# An antibody Fv against a GIY-YIG domain: design review

The target, a GIY-YIG domain-containing protein from Gammaproteobacteria, presents a site of mixed chemistry. A helix with exposed nonpolar side chains leads through a short loop into a more polar helix, with strand residues alongside. A binder has to cover the nonpolar surface while replacing the hydrogen bonds that nearby amides and backbone groups would otherwise make with water.

Target sequence: MTEPVIWQLYMVQTAAGALYTGITLDVIRRFRQHQQGTGAKALRGKGPLSLQYSSVVGSRAAASRLEYQVKQLTRGKKLQIIASQPASLADWLTQNG

Starting Fv: VH: QVQLQESGPGLVKPSETLSLTCTVSGFSVSDHNLHWVRQAPGKGLEWLGVIIPSGYTAYNTPFTSRLTISVDTSKNQFSLKLSSVTAADTAVYYCARLLPKVLDHWGQGTLVTVSS VL: EIVLTQSPDFQSVTPKEKVTITCRASQSVSKALHWYQQKPDQSPKLLIKHATTLMSGIPSRFSGSGSGTDFTLTINSLEAEDAATYYCQQNLDLPLTFGQGTKLEIK

Here is the predicted structure of the unmutated complex.
């Protein structure tokens, strides 16, 4: 039996303090790829990296919509997400986005 | 094991600054959201604020002009300063860690009395 | 700000009976609602996270239910050691907020 495919959203902070938003099926594995320099080009050489936020989302379409919304947020709003650590990013965005 | 411990003066005079330190072991202050919560005698829990790894802070509305939370990574500590205290600030002060979505580790608390 | 209102404020209970404590949020917090137990002169102890997930080491007589605005903590067959004050807490949004507390005493 295959497990349900559940997409996750995450945010990574670079050594310079920049915030990177992504989606993946496995946040821990994807974060390790970024740390090792085999992940996103935008994060290469930007270490040390820190995983600041992650949230279970659901379908790829839902995760992609949330990723787009988060990428449109100001840095201050992204920091508010990290500070509150909402389990449901969709609900947070409904109230604050 | 994860431990947090509050320390600081137990008595503070009105109008002065309440200053507390939370000493942490079992994890790095640079990796977690770190919170202060207080409880006036016989009252409920009141969230004061949070500092996150980037240094960003957020404070509960009544405290935005008086409260400072800061981190000392070299000592693995984080601190609270509350200025212009009154008797209403008498409380047990707790430091706490978020992991990752819930306050799961708390210090034992320290009573601070504001009195002349 | 999201206000959490607990009911009752106080309850005196006979051992082995079922206890129900409610928490109502002023707006939806989805499942971002947590329950703490605080005994006299102790720090709060997390019992249940995300409305329904029992923390490791917490007796199975404790359970949580609800989503959105209405939440319940249940103690099935109360024991004397359960005399404490119970708080709900939300972290959907800042400021983090707690319910006013429910004090349970044993008859």
């Amino acid at each position: 039996m295959t497990e349900p495919v559940i997409w996750q959203l995450y945010m990574v902070q670079t050594a310079a303090g920049a915030l990177y938003t992504g989606i993946t099926l496995d946040v821990i594995r994807r974060f390790r790829q970024h740390q090792q320099g085999t992940g996103a080009k935008a994060l290469r050489g930007k270490g040390p990296l820190s995983l600041q936020y992650s949230s279970v989302v659901g379908s790829r379409a839902a995760a992609s919509r949330l990723e787009y919304q988060v990428k449109q947020l100001t840095r201050g709003k992204k920091l508010q997400i990290i500070a509150s650590q909402p389990a449901s990013l969709a609900d947070w965005l409904t109230q604050n986005g | 094991q994860v431990q947090l411990q509050e320390s600081g003066p137990g008595l503070v005079k009105p109008s002065e600054t309440l200053s507390l330190t939370c000493t942490v072991s079992g994890f790095s202050v640079s990796d977690h959201n770190l919170h202060w919560v207080r409880q006036a005698p016989g009252k409920g829990l009141e969230w004061l604020g949070v500092i996150i790894p980037s240094g960003y802070t957020a404070y509960n509305t009544p405290f935005t002009s008086r409260l400072t939370i800061s981190v000392d990574t070299s000592k693995n500590q984080f601190s609270l300063k509350l200025s212009s205290v009154t008797a209403a600030d008498t409380a047990v002060y707790y430091c706490a860690r978020l992991l990752p979505k819930v306050l799961d580790h708390w210090g034992q608390g320290t009573l601070v009395t504001v009195s002349s | 700000e999201i206000v959490l209102t607990q009911s009752p404020d106080f309850q005196s209970v006979t051992p082995k009976e079922k206890v129900t404590i409610t928490c109502r949020a002023s707006q939806s917090v989805s499942k971002a609602l947590h329950w703490y137990q605080q005994k006299p002169d102790q720090s709060p102890k997390l019992l249940i996270k995300h409305a329904t997930t029992l923390m490791s080491g917490i007796p199975s007589r404790f359970s949580g239910s609800g989503s959105g605005t209405d939440f319940t903590l249940t103690i099935n067959s109360l024991e004397a050691e359960d005399a404490a004050t119970y708080y709900c807490q939300q972290n959907l949004d800042l400021p983090l907020t707690f319910g006013q507390g429910t004090k349970l005493e044993i008859k």

All structures and changes in binding described here are computational predictions, unconfirmed by measurement. Numbering runs sequentially along each chain. Binder residues are marked heavy or light, and all others belong to the target. Each candidate is built on and compared with the baseline, the best design so far.

## Heavy CDR1 and CDR2 at the nonpolar helix

The first candidate puts leucine in place of heavy Asn33, tryptophan in place of heavy Ile52 and threonine in place of light Ser28. Heavy Asn33 hydrogen-bonds to the backbone of Ile82 and Ala83, heavy Ile52 rests against the same pair, and light Ser28 grazes Gln95. The predicted effect is much weaker binding. The complex cannot be modelled reliably, so contacts cannot assign the blame.

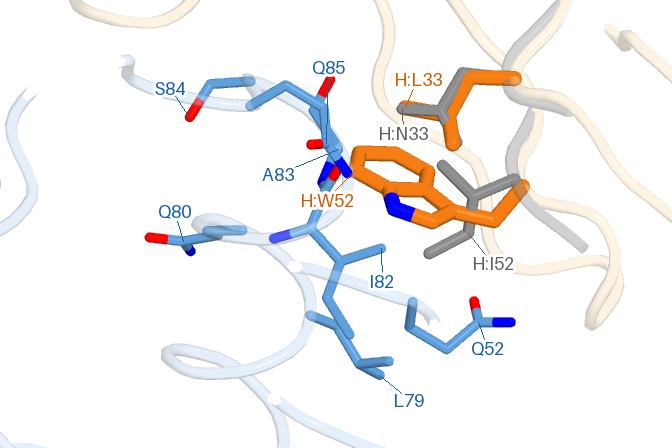
Leucine in place of heavy Asn33 and tryptophan in place of heavy Ile52 are overlaid on the earlier pose near Ile82 and Ala83, with old side chains gray, new ones orange and target residues blue. Throughout, dashed lines are the polar contacts of just the one model drawn; the text follows the consensus of the predictions, so the two can differ.

The next candidate carries only tryptophan in place of heavy Ile52, the residue covering Ile82 and Ala83. This version is predicted to bind far more loosely. Again no dependable pose emerges. The indole is probably too bulky for the space against the helix, which could also account for the preceding result.

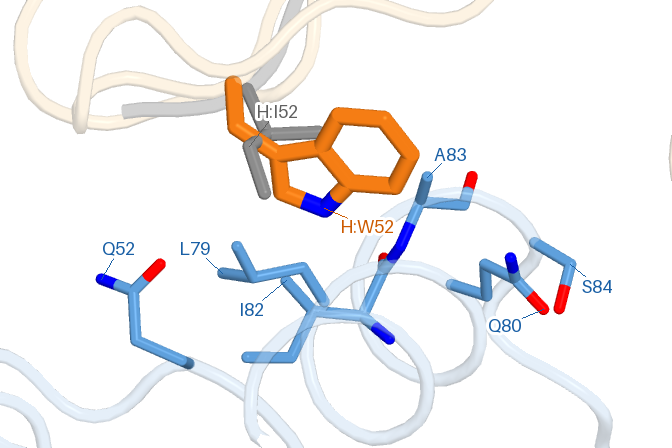
Tryptophan in place of heavy Ile52 is overlaid on the earlier pose beside Leu79, Ile82 and Ala83.

Another candidate combines serine in place of heavy Asn33, proline in place of heavy Ser54 and phenylalanine in place of heavy Tyr56. The asparagine bonds to the helix backbone, heavy Ser54 skims Gln13, Gln52 and Leu79, and the tyrosine lies against Leu79 and Ala83. If these are applied, predicted binding falls steeply. The binding geometry becomes uncertain. Lost backbone bonds or a loop distorted by proline are possible causes, but neither is isolated.

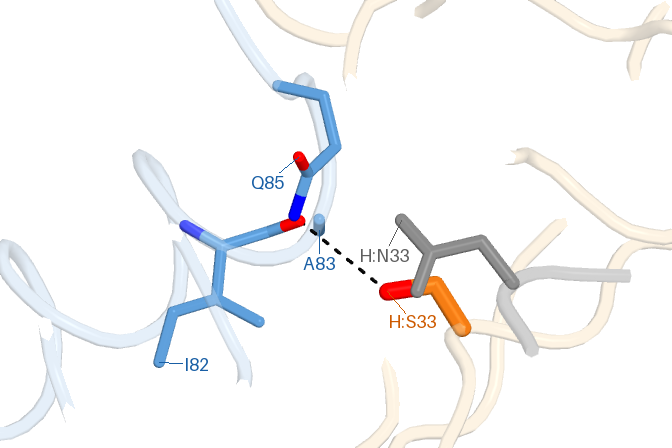
Serine in place of heavy Asn33 is shown with Ile82, Ala83 and Gln85.

## The light chain at the polar helix

Tyrosine in place of light Gln27 changes a CDR1 residue that hydrogen-bonds to Gln95. The expected effect is that binding gets neither stronger nor weaker. The ring leans on Gln95, apparently a fair exchange for the hydrogen bond, and the starting design remains the baseline.

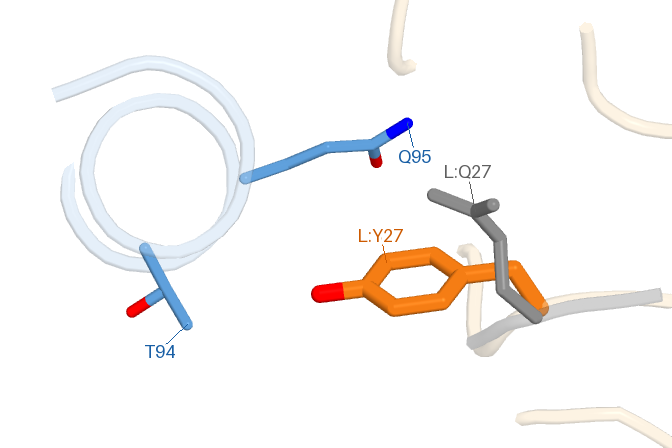
Tyrosine in place of light Gln27 is shown with Thr94 and Gln95.

The next candidate has threonine in place of light Lys31, which has no lasting target contact, and asparagine in place of light Asp93, which bonds to Asn96 from CDR3. It is predicted to bind more tightly and becomes the baseline. Light Thr31 stays out of steady contact, while light Asn93 bonds to Trp92, Gln95 and Asn96. An amide both donates and accepts hydrogen bonds, which may suit these neighbours, although either substitution could be responsible.

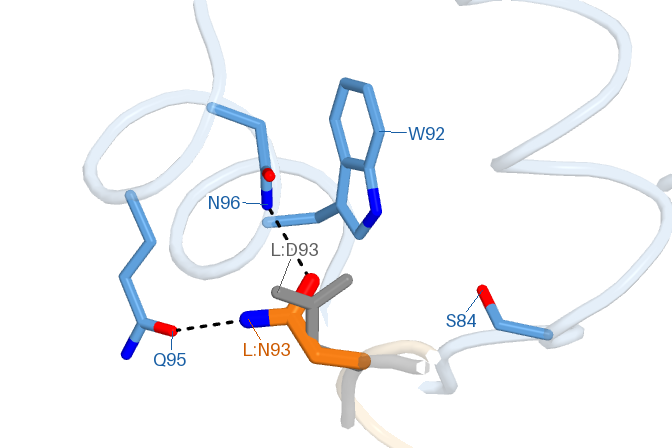
Asparagine in place of light Asp93 is shown with Trp92, Gln95 and Asn96.

Tyrosine in place of light Asn93 then alters that partner of Trp92, Gln95 and Asn96. If it is applied, binding is expected to go down. The tyrosine bonds only to Gln95 and lies against it and Asn96. Light Gln27 and light Ser28 lose their bonds to Gln95, and light Asn91 loses its bond to the Gln85 backbone, suggesting that the ring displaces its neighbours.

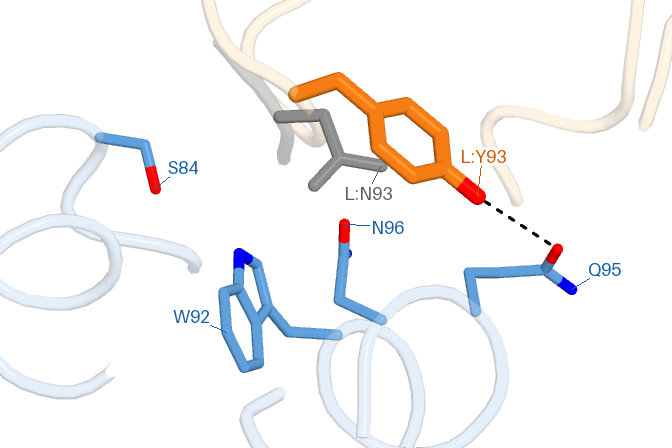
Tyrosine in place of light Asn93 appears beside Trp92, Gln95 and Asn96.

## The flanks of the nonpolar helix

One candidate brings together arginine in place of heavy Ser54, valine in place of heavy Tyr56 and asparagine in place of light Ser28. The original residues respectively brush Gln13 and Leu79, cover Leu79 and Ala83, and bond through the backbone to Gln95. The predicted effect is unchanged binding, so the baseline stands.

Heavy Arg54 meets Gln13 and bonds to the backbone of Thr14 and Pro48, while the heavy Pro53 backbone gains a bond to Gln52. Heavy Val56 covers only Leu79, and light Asn28 retains the backbone bond. New polar contacts may offset the reduced packing.

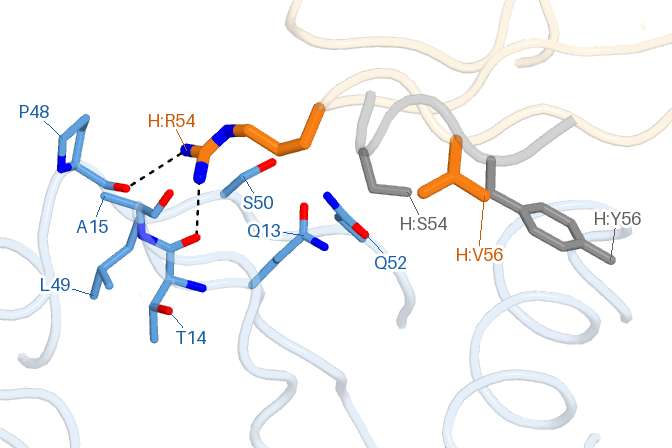
Arginine in place of heavy Ser54 and valine in place of heavy Tyr56 are shown with Gln13, Thr14, Pro48 and Gln52.

Isoleucine in place of light Leu94 reshapes a side chain seated on Ala83 and Ser84. This candidate is predicted to bind much like the baseline and is not kept. Isoleucine covers the same residues, so either branching pattern seems to fit.

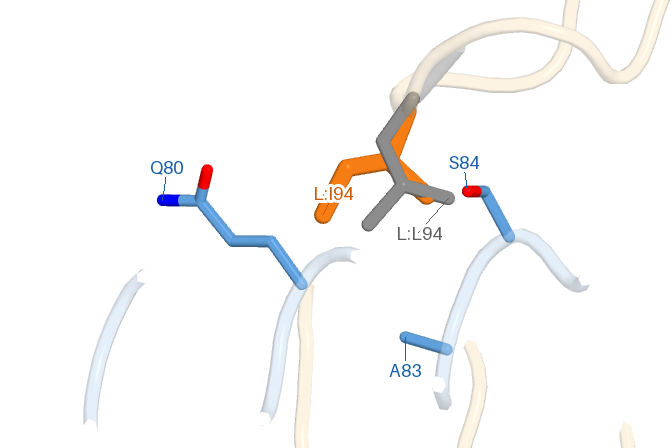
Isoleucine in place of light Leu94 is shown with Gln80, Ala83 and Ser84.

## The target loop and its surroundings

The next candidate uses glutamine in place of heavy Tyr56, glutamine in place of heavy Lys101 and aspartate in place of light Asn91. The tyrosine covers Leu79 and Ala83. The lysine, in CDR3, bonds to Gln85 and the backbone of target Ser54 while lying along Gln85, Pro86 and Ala87. The asparagine bonds to the backbone of Ser84 and Gln85. If all are applied, computed binding drops sharply.

Heavy Gln56 retains only Leu79, and light Asp91 scarcely reaches Ser84. Heavy Gln101 keeps target Ser54 and Ala87 but gives up Gln85 and Pro86. Reduced contact with both loop and helix is a plausible cause.

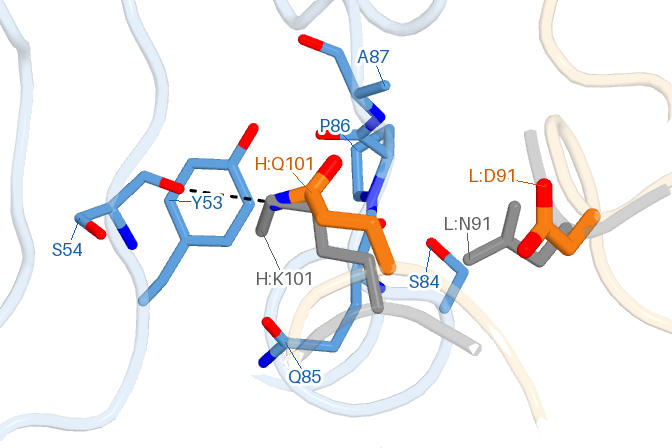
Glutamine in place of heavy Lys101 and aspartate in place of light Asn91 are shown with target Ser54, Ser84, Gln85 and Pro86.

Aspartate in place of light Asn91, the partner of the Ser84 and Gln85 backbone, now comes alone. The predicted effect on binding is negligible, and the baseline stays. Those backbone bonds disappear, as does the contact of heavy Lys101 with Pro86, yet they seem dispensable here. The preceding loss therefore probably involves the heavy-chain substitutions, alone or together with this one.

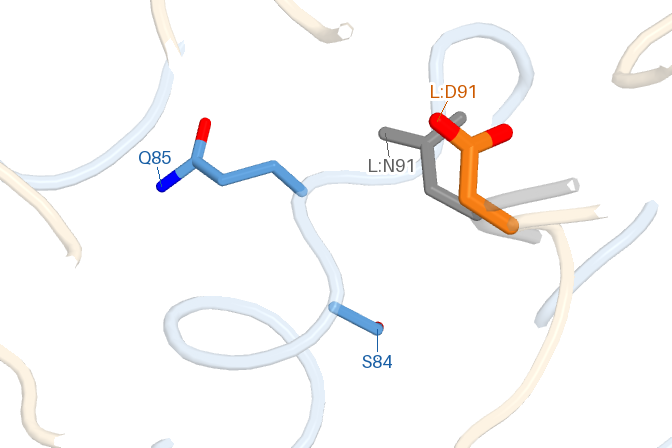
Aspartate in place of light Asn91 is shown with Ser84 and Gln85.

Glutamine in place of light Leu92 changes a residue resting on target Asp91 and Trp92. This candidate is predicted to bind more tightly and becomes the baseline. The glutamine lies against Pro86 and bonds to the backbone of Ala87 and Ser88. Heavy Lys101 trades its Gln85 bond and Pro86 packing for a bond to the Pro86 backbone, and light Gln27 loses its bond to Gln95. The gain probably comes from an amide satisfying loop backbone groups that leucine cannot.

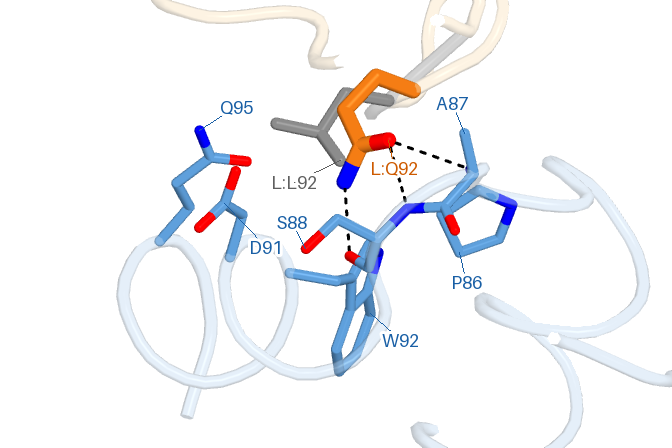
Glutamine in place of light Leu92 is shown with Pro86, Ala87 and Ser88.

Next come tryptophan in place of heavy Ser54, serine in place of light Asn91 and histidine in place of light Gln92. Heavy Ser54 grazes Gln13, Arg75 and Leu79, light Asn91 bonds to the Ser84 and Gln85 backbone, and light Gln92 to that of Ala87 and Ser88. With these applied, binding is expected to fall a long way.

Heavy Trp54 bonds to Gln13, light Ser91 makes only faint contact, and light His92 shifts to target Asp91, Trp92 and Gln95. Heavy Lys101 regains its Gln85 bond and loop packing but loses the Pro86 backbone bond. Releasing the loop backbone may outweigh the additions.

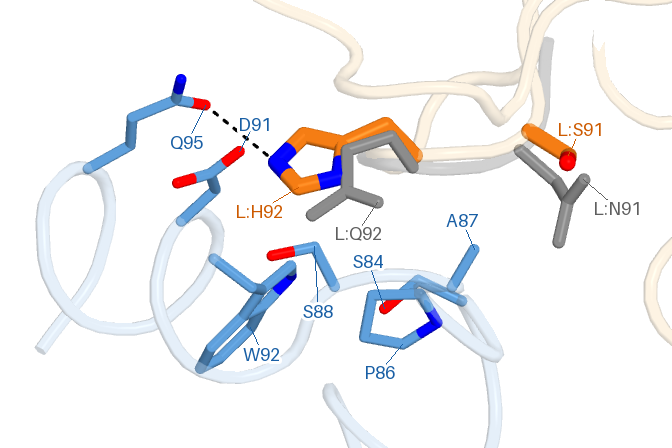
Histidine in place of light Gln92 and serine in place of light Asn91 are shown with target Ser84, Ala87, Ser88 and Trp92.

Another candidate pairs threonine in place of heavy Tyr56, which covers Leu79 and Ala83, with tryptophan in place of light Gln92, which holds the loop backbone. The computed effect is far weaker binding. Heavy Thr56 hardly reaches Leu79. The tryptophan spreads over target Pro86, Ser88, Asp91 and Trp92 and makes new hydrogen bonds, but those to Ala87 and Ser88 are gone. Broader contact apparently fails to compensate, though either substitution could drive the loss.

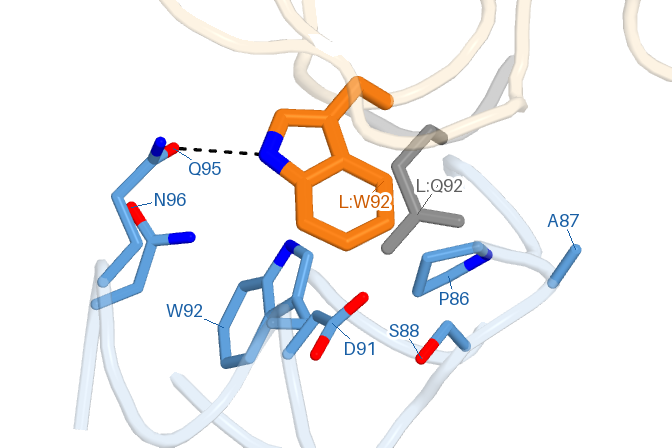
Tryptophan in place of light Gln92 is shown with target Pro86, Ser88, Asp91 and Trp92.

A further candidate has phenylalanine in place of both heavy Asn33 and heavy Tyr56, with valine in place of light Gln92. The originals respectively engage the Ile82 backbone, Leu79 and Ala83, and the loop. It is modelled to bind much more loosely. Heavy Phe56 preserves the tyrosine's contacts, heavy Phe33 lies on Ile82, Ala83 and Gln85 without a hydrogen bond, and light Val92 makes only glancing contact. The missing backbone bonds are the likelier explanation.

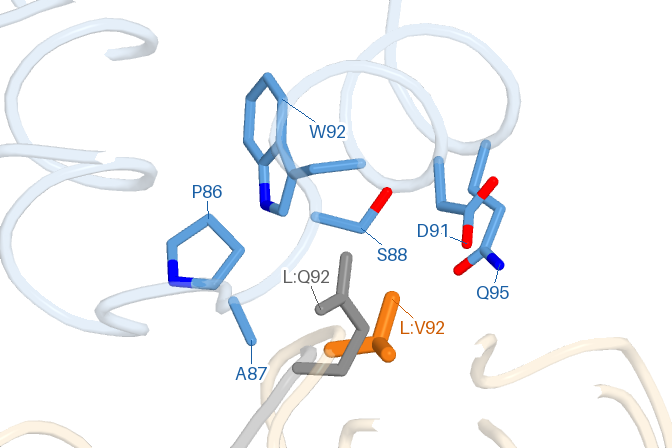
Valine in place of light Gln92 is shown with Pro86, Ala87 and Ser88.

## Across the heavy and light chains

The next candidate carries methionine in place of heavy Leu98, aspartate in place of light Met55 and aspartate in place of light Asn93. Heavy Leu98 sits against Gln85, light Met55 has no persistent contact, and light Asn93 now bonds to Gln95 and Asn96. If these are applied, predicted binding goes up, and all three enter the baseline.

Heavy Met98 still meets Gln85, light Asp55 has no steady partner, and light Asp93 bonds to Trp92 and Asn96. Heavy Lys101 recovers its Gln85 bond, while light Ser28 loses its bond to Gln95. These contacts do not clearly explain the gain, and the return to aspartate cautions against treating light Asn93 as essential.

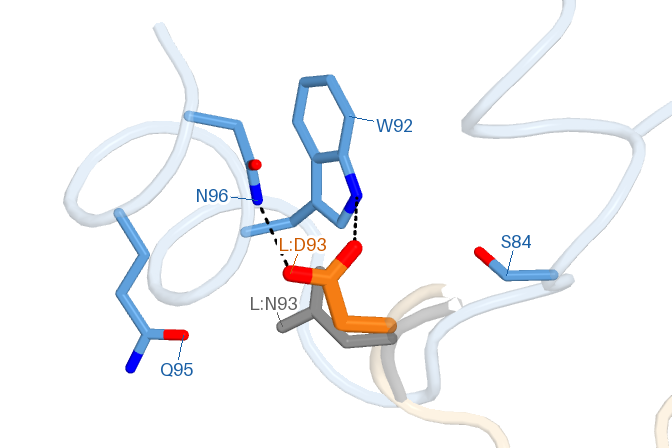
Aspartate in place of light Asn93 is shown with Trp92, Gln95 and Asn96.

Arginine in place of heavy Tyr56 comes with isoleucine in place of light Ala32. The tyrosine covers Leu79 and Ala83, and the alanine just brushes Ala87. The expected effect is much weaker binding. No trustworthy pose results, so charge beside the nonpolar helix and crowding near Ala87 remain conjectures.

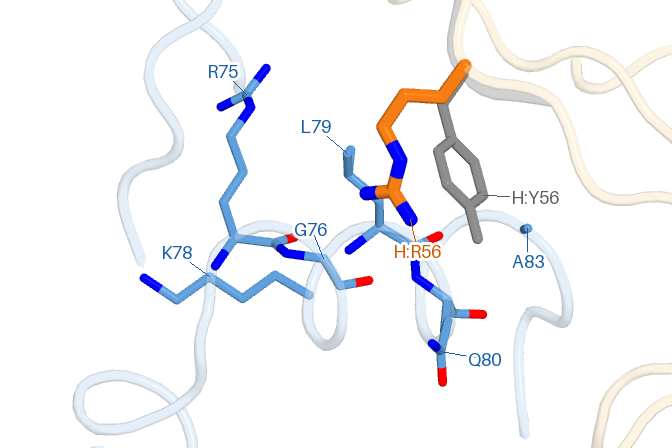
Arginine in place of heavy Tyr56 is overlaid on the earlier pose near Arg75, Lys78, Leu79 and Ala83.

## The whole interface

The best design overall differs from the start by heavy Met98, light Thr31, light Asp55 and light Gln92. It is predicted to bind far more strongly than the start, with a confidently modelled interface.

Final Fv: VH: QVQLQESGPGLVKPSETLSLTCTVSGFSVSDHNLHWVRQAPGKGLEWLGVIIPSGYTAYNTPFTSRLTISVDTSKNQFSLKLSSVTAADTAVYYCARMLPKVLDHWGQGTLVTVSS VL: EIVLTQSPDFQSVTPKEKVTITCRASQSVSTALHWYQQKPDQSPKLLIKHATTLDSGIPSRFSGSGSGTDFTLTINSLEAEDAATYYCQQNQDLPLTFGQGTKLEIK

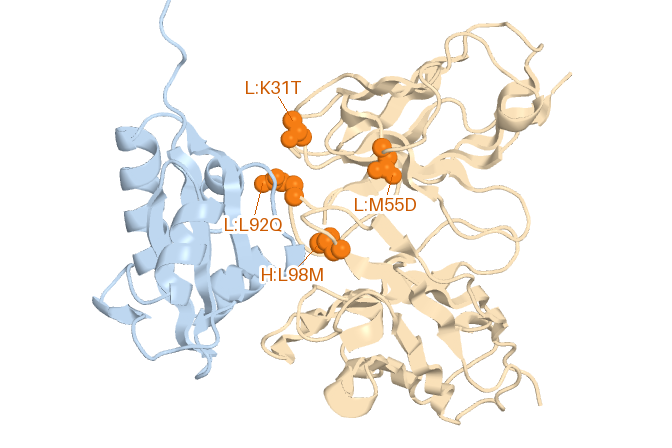
The final complex is shown with the target pale blue, the binder pale orange and side chains that differ from the start as orange spheres.

On the nonpolar helix, the predictions favor close-fitting hydrophobic cover from heavy Ile52, heavy Tyr56 and leucine or isoleucine at light 94, with heavy Asn33 bonding to the backbone. At the loop they favor slender hydrogen-bonding side chains. Light Gln92 has the clearest support, and heavy Lys101 appears useful alongside heavy Met98 at Gln85. At the polar helix they favor a compact polar residue, aspartate or asparagine, at light 93.

Light 27 and light 91 tolerate the single substitutions tried. The predictions argue against tryptophan at heavy 52 and tyrosine at light 93. Replacing heavy Asn33, heavy Lys101 or light Gln92 also looks risky, although that evidence comes from combined substitutions. Overall, the predictions favor a snug fit and a hydrogen-bonded target loop over added bulk.